# Designing a minibinder for a PH domain-containing protein

Target sequence: MVDIVDAPQVTDIFLTKLYNRIKPSLAFKARDKDEFEEWKRNLKSKIRELLGEFPKPAPLNPQLLSAEETDRFIREKWLIQSEEDCYVPLYLLIPKDAKGKKPAILCAHGHGPYGKDPVAGVHFNDPERKAEIARRNYNYGEQMAKAGFVTVAPDWRSFGERIAYQNPYPERDICNVHFIQHLILGRTLLGSNIFDGMRVIDFLLTRKEVDPERIGCMGLSFGGTMTTYLALLDDRIKAADIICYATTTKHYAISRPNFCGSQIVPFLYKYADVPDVIAAIAPKPLLIESGASDTCFWIHSAMKAHETISRAYKVSGHPENLWIEIFPGVHGFSGRLAFQFFKKFLGS

Starting binder: MSEDELEKNFVEMMLNEDLADAKEGGRYMKKYQKELGLSDDRIKNILYNALKKVIKEYGSDIYSEEKQEIILESQFEEFVKELFN

In silico complex, binder last:
Amino acid sequence: MVDIVDAPQVTDIFLTKLYNRIKPSLAFKARDKDEFEEWKRNLKSKIRELLGEFPKPAPLNPQLLSAEETDRFIREKWLIQSEEDCYVPLYLLIPKDAKGKKPAILCAHGHGPYGKDPVAGVHFNDPERKAEIARRNYNYGEQMAKAGFVTVAPDWRSFGERIAYQNPYPERDICNVHFIQHLILGRTLLGSNIFDGMRVIDFLLTRKEVDPERIGCMGLSFGGTMTTYLALLDDRIKAADIICYATTTKHYAISRPNFCGSQIVPFLYKYADVPDVIAAIAPKPLLIESGASDTCFWIHSAMKAHETISRAYKVSGHPENLWIEIFPGVHGFSGRLAFQFFKKFLGS
Amino acid sequence: MSEDELEKNFVEMMLNEDLADAKEGGRYMKKYQKELGLSDDRIKNILYNALKKVIKEYGSDIYSEEKQEIILESQFEEFVKELFN
Repeated sequence: MVDIVDAPQVTDIFLTKLYNRIKPSLAFKARDKDEFEEWKRNLKSKIRELLGEFPKPAPLNPQLLSAEETDRFIREKWLIQSEEDCYVPLYLLIPKDAKGKKPAILCAHGHGPYGKDPVAGVHFNDPERKAEIARRNYNYGEQMAKAGFVTVAPDWRSFGERIAYQNPYPERDICNVHFIQHLILGRTLLGSNIFDGMRVIDFLLTRKEVDPERIGCMGLSFGGTMTTYLALLDDRIKAADIICYATTTKHYAISRPNFCGSQIVPFLYKYADVPDVIAAIAPKPLLIESGASDTCFWIHSAMKAHETISRAYKVSGHPENLWIEIFPGVHGFSGRLAFQFFKKFLGS
Repeated sequence: MSEDELEKNFVEMMLNEDLADAKEGGRYMKKYQKELGLSDDRIKNILYNALKKVIKEYGSDIYSEEKQEIILESQFEEFVKELFN
């Protein structure tokens, strides 16, 4: 008796099998520094291709919208232009106590209903906004400003003030809709947000209070995605803290689809997994934060990622530039090692 | 299937990322607890030993033994919750 396929094939089963057959052609395999440098060049080049063409920059046209003085810092709200017809709202937090040029950190928000606001410590006395900050320890832009860093918290496309007016499919996450629209128009949402992030760095470089040689980036979840790609692609970022993003494609995209369209490099897995992309940041100073009880970025997949990234930092000749923190907690900002990390690598 | 084979299979599933979360892992262990007639203590011991092996495989050169214990205790608690839920 010959067995036949007598059960329906569901698309999820097929996608798992397809995943298992793919061998990423630029997976990290380098065994010495020369192989590492060649691999890193090839992977960065491929990622730049897959992200799509970056637009021509517009003049920044910075517009101060408001300023609020607190005990420890001044919180300014700005609007800057990235490309033609495209504007980025942001908070800039300027410490009051330091003289001269200061180190600065781009503080990238993750997926959620409030964009940049929680990162900058802005809640408007709304109980739900306060609860979101407390649950995620989400005000890392505010916390780093209290620690003496200039911080900037932009809204990414599809979030905060840049969310769509219209959602004819209310069951769809708007970042997934905007991802599809960018693809139809020959762009990527992630590539466009990376470009906006580079424009935010351009804005930081216009600021008298900012030391252009001491700029970092940090972010939670999707903000960890933004931090990963900005640190990989913009040499002006000298140190990075990736929070609750280290994972594998199998976990976050295939087995338990937990991604949003804002995190997507099209076709990436033909070439690399998430740990390979993060590993290519080496030897740049990098902190990776992973929650032991994180159900969004499961610690077991994070541990698999840590192994690849650690090998890359060893092969790069700079294992000391990699800090891995596993903290007791869920999906959120640890608030434990980030201050020491940025003090060490961006200076005091 | 023996207890040793169940432990080995669970380790392989974790290392291969065949499980999406602790809920799927708990269901898998509960299924075989029933099929093998294992006490709650016996299935918990298999699970604990399997998780310890998985953590050691990824992390013995990266994490201190104290850090590995924190991960193990957190993950064991999460899987046990799902196993008996």

All structures and effects on binding here are a computer model's best guesses, not measurements.

## Trial 1: E17Q

Binder loop residue E17 hydrogen-bonds to target T248 and S301 and forms a salt bridge with K304. Does E17Q enhance predicted binding?

No, it is essentially unaltered, and the starting design remains the current lead. Glutamine keeps the T248 bond and nearby packing but loses the other two links, suggesting that the charge is dispensable.

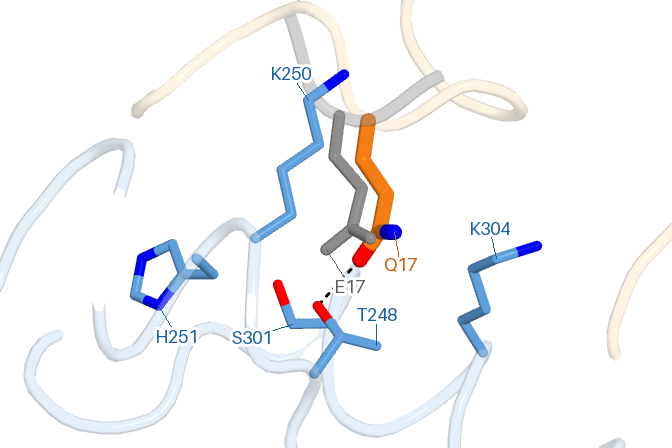
E17Q near target T248, S301 and K304, with the old side chain gray, the new one orange and target residues blue. These views use one predicted model apiece and draw its polar contacts as dashes; the discussion ignores those that don't recur across predictions.

## Trial 2: Y63M

Binder loop residue Y63 rests against target M303, H306 and I326, hydrogen-bonding to H306. What would you expect from Y63M?

Expect roughly unchanged binding. Methionine loses H306 but still meets M303 and I326, so hydrophobic contact may be what matters here.

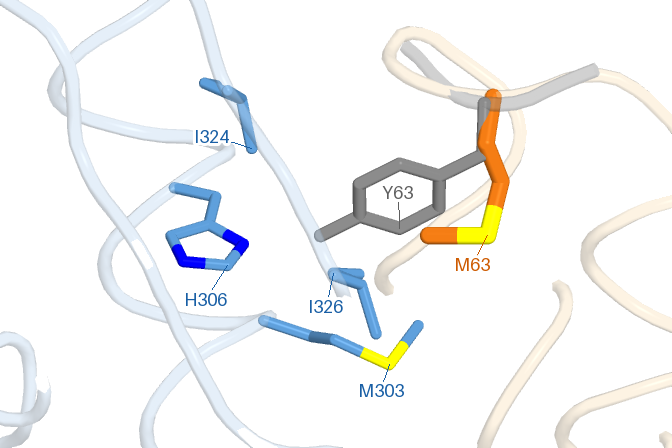
Y63M near target M303, H306 and I326.

## Trial 3: D18I and S74G

Binder loop residue D18 pairs with the charge of target K250, while S74, in binder helix 4, hydrogen-bonds to target S293. Are D18I and S74G together predicted to be favourable?

No, highly unfavourable: the model cannot place the binder reliably. Isoleucine removes a charge and glycine may loosen the helix, but their effects cannot be separated.

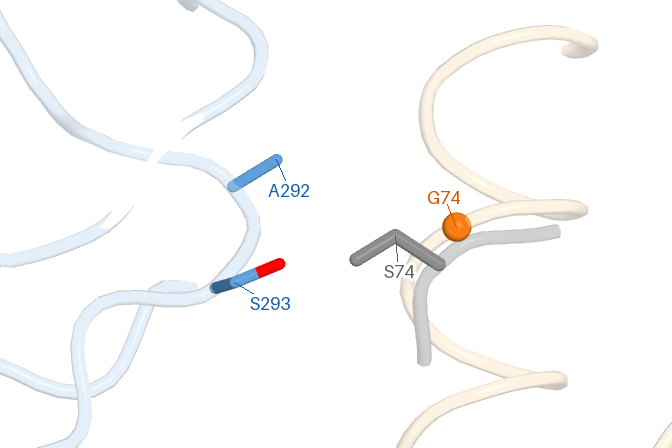
S74G near target A292 and S293, with the variant laid onto the earlier design's pose.

## Trial 4: Y58K

Y58, in binder helix 3, lies against target M303 and K304. Would ordering Y58K give you a better binder?

No, the prediction is an equivalent one. Lysine still touches M303 and adds a hydrogen bond to the target's H300 backbone, perhaps offsetting the lost ring.

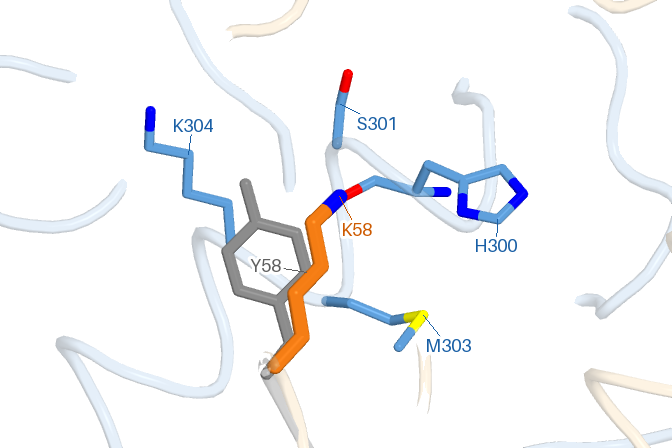
Y58K near target H300, M303 and K304.

## Trial 5: S74Y

Binder S74 offers its small hydroxyl to target S293. Is S74Y predicted to bind more strongly than the current lead?

No, about equally. Tyrosine trades that hydrogen bond for packing against target A292 and P328, so there appears to be room for bulk.

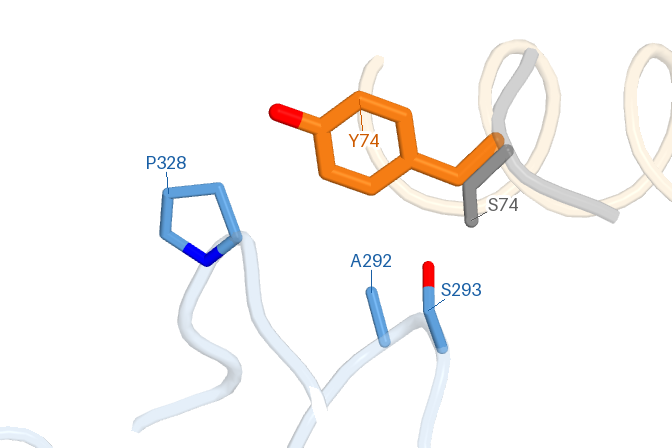
S74Y near target A292, S293 and P328.

## Trial 6: E17D and A20N

Binder E17 reaches target T248, S301 and K304. In the same loop, A20 touches target S255 and bonds through its backbone to H251. With E17D and A20N, does the modelled hold change?

Yes, it weakens drastically, leaving no trustworthy bound arrangement. Aspartate may be too short, or asparagine may alter the loop's shape. Neither is tested alone.

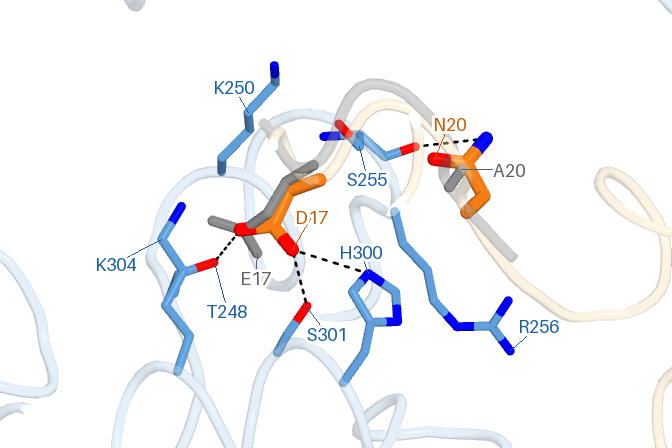
E17D and A20N near target T248, S255, S301 and K304.

## Trial 7: L51A and I71L

L51, in binder helix 3, only grazes target H300. I71, in helix 4, sits against target I299, M303 and I326. Do L51A and I71L enhance predicted binding?

No, it is diminished. Leucine keeps all three partners and alanine makes no consistent contact, while hydrogen bonds to target H251 and W298 disappear elsewhere. A smaller residue at 51 or different branching at 71 may shift how the helices sit.

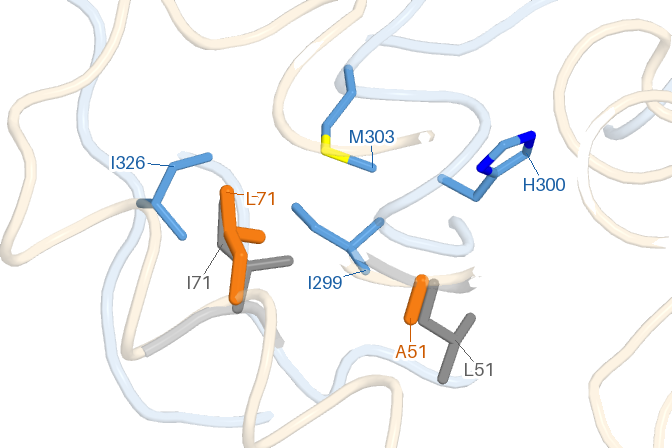
L51A and I71L near target I299, H300, M303 and I326.

## Trial 8: E17Y and D18E

Binder E17 and D18 form salt bridges with target K304 and K250, respectively. What would you expect from E17Y with D18E?

Expect weaker binding, likely. Tyrosine finds target H300 and S301 but loses T248, and glutamate 18 scarcely reaches K250. Losing both salt bridges together may cost more than the ring supplies.

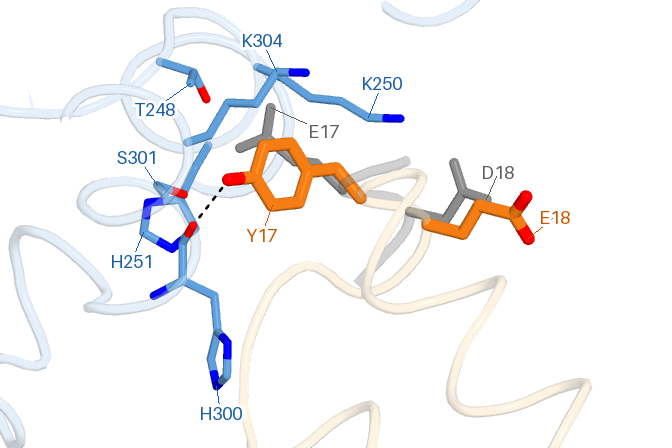
E17Y and D18E near target T248, K250, H300 and K304.

## Trial 9: I55V and Q75T

I55, in binder helix 3, contacts target M303. Q75, in helix 4, hydrogen-bonds to target W298, H300 and the A292 backbone. Is combining I55V and Q75T favourable in the model?

No, severely unfavourable, with no convincing placement on the target. Both side chains shrink. Threonine probably cannot span glutamine's partners, though this pair alone cannot assign blame.

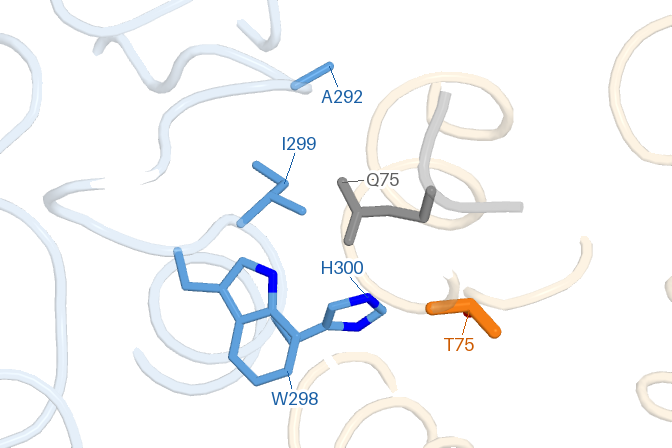
Q75T near target A292, W298 and H300, with the variant laid onto the earlier design's pose.

## Trial 10: K67Y and Q75H

K67, in binder helix 4, touches target I326 and bonds to its backbone, while binder Q75 links target A292, W298 and H300. Would ordering K67Y with Q75H get you a better binder?

No, a comparable one is predicted. Both positions lose their hydrogen bonds, but tyrosine packs against target E325 and I326, and histidine against W298 and I299. This packing may compensate, along with a new bond from binder E78 to target W298.

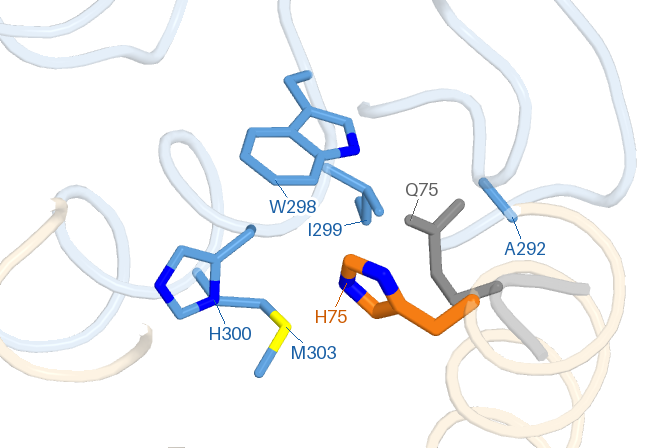
Q75H near target W298, I299 and H300.

## Trial 11: M14F and A20K

M14, in binder helix 1, leans on target W298 and H300, and binder A20 meets target H251 and S255. Is the M14F, A20K variant predicted to bind more strongly?

Yes, and it becomes the current lead. Both positions keep their partners, and binder L19 now touches target W298, although binder Q75 loses its bond there. Phenylalanine plausibly suits the two target rings, but this trial does not isolate it.

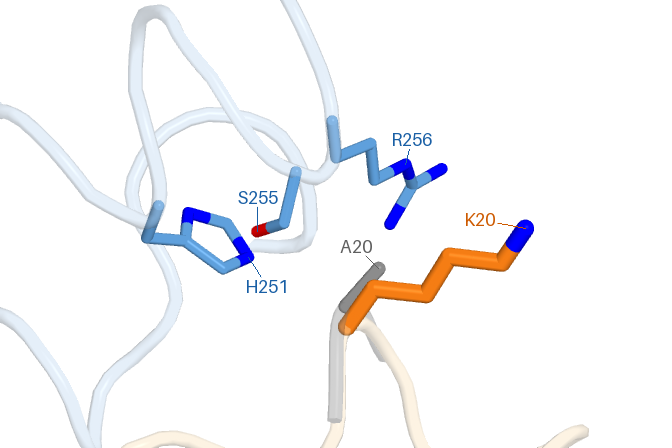
A20K near target H251, S255 and R256.

## Trial 12: K67S

In the current lead, binder K67 touches target I326 and hydrogen-bonds to the I324 backbone. Does K67S change the modelled hold?

Yes, it holds on better, and K67S joins the current lead. Serine gives up the bond but still touches I326, while binder Y63 gains contact with target I324. Trimming the lysine may let its neighbour settle against this strand.

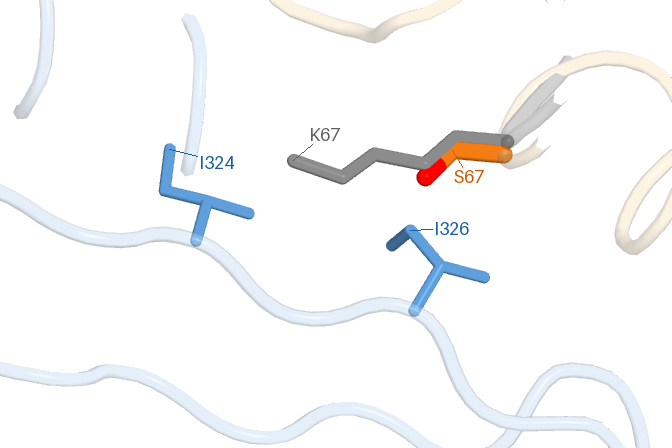
K67S near target I324 and I326.

## Trial 13: I55V

Binder I55 rests on target M303. Does I55V alone enhance predicted binding?

No, it is essentially unaltered, although valine loses steady contact with the target. This points to Q75T as the likelier problem in trial 9, with the caveat that the lead has since changed.

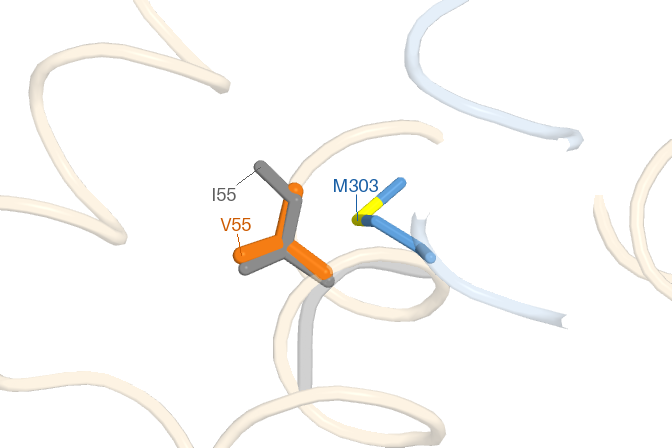
I55V near target M303.

## Trial 14: L19F and Y32K

Binder loop residue L19 touches target W298, whereas Y32, in binder helix 2, has no lasting target contact. What would you expect from L19F with Y32K?

Expect much the same binding. Phenylalanine also meets W298 and lysine makes no steady contact, so leucine may already provide enough hydrophobic surface.

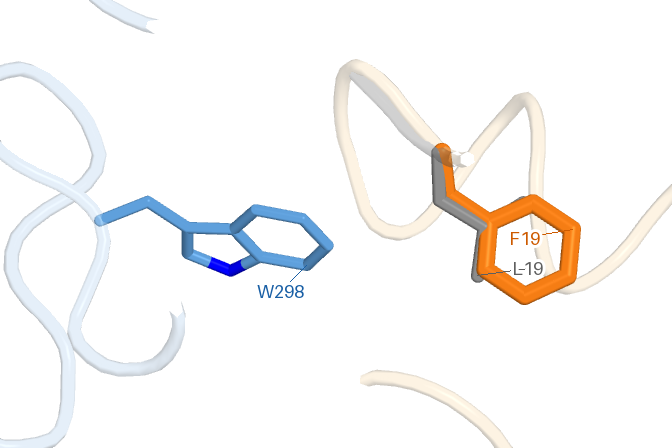
L19F near target W298.

## Trial 15: K20R

Binder K20 lies against target S255, its backbone bonded to H251. Is K20R predicted to be favourable?

It is neutral. Arginine keeps both contacts and adds a hydrogen bond to the S255 backbone, which apparently contributes little.

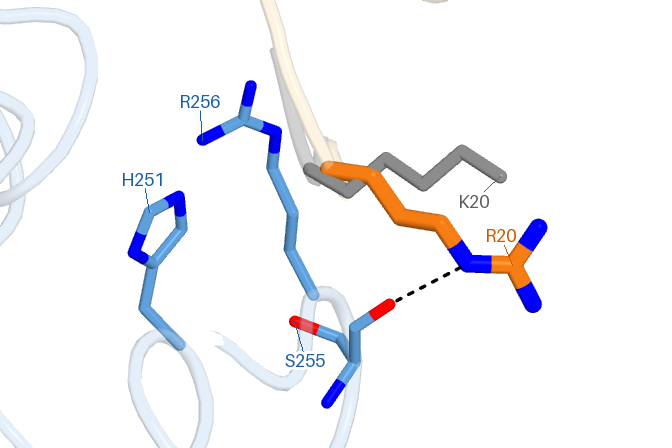
K20R near target H251, S255 and R256.

## Trial 16: K20A

K20A restores the binder's original alanine where lysine meets target H251 and S255. Would ordering it give you a better binder?

No, an equivalent one is predicted, so K20 stays. Alanine preserves both contacts, which suggests that M14F drove the gain in trial 11.

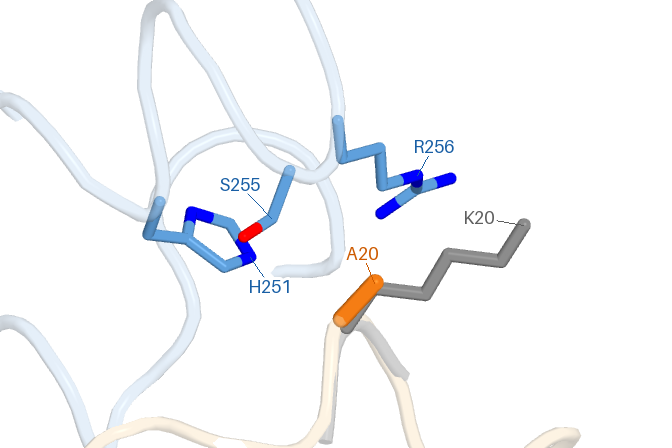
K20A near target H251, S255 and R256.

## The resulting design

The best design carries M14F, A20K and K67S. It is predicted to bind better than the start, with a confidently modelled interface.

Final binder: MSEDELEKNFVEMFLNEDLKDAKEGGRYMKKYQKELGLSDDRIKNILYNALKKVIKEYGSDIYSEESQEIILESQFEEFVKELFN

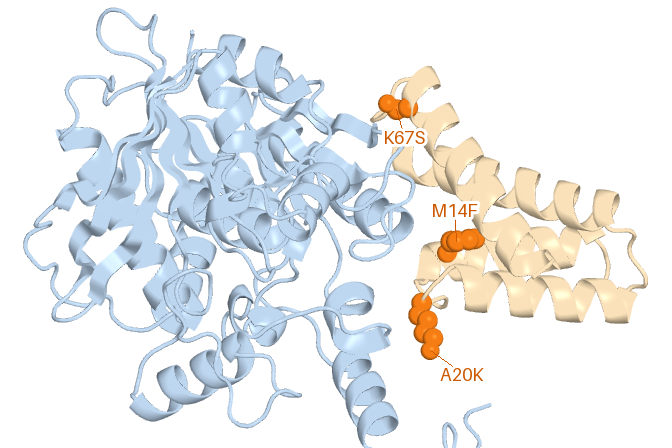
The final complex, with the target pale blue, the binder pale orange and side chains that differ from the start as orange spheres.

## What this target wants

The predictions favor phenylalanine at binder position 14, against target W298 and H300, and a small serine at 67, beside target I326. They support keeping I71 and a hydrophobic residue at 63 on the target patch around M303 and I326. Binder position 75 seems to need reach toward target W298 through H300, from glutamine or possibly histidine.

In the binder loop, glutamate or glutamine at 17 maintains the bond to target T248. Position 20 bonds through its backbone and accepts alanine, lysine or arginine. Binder positions 55, 58 and 74 also tolerate some change.

The predictions argue against D18I with S74G, E17D with A20N, and Q75T with I55V, and less sharply against L51A with I71L and E17Y with D18E. These warnings apply to the pairs, with Q75T the clearest individual suspect.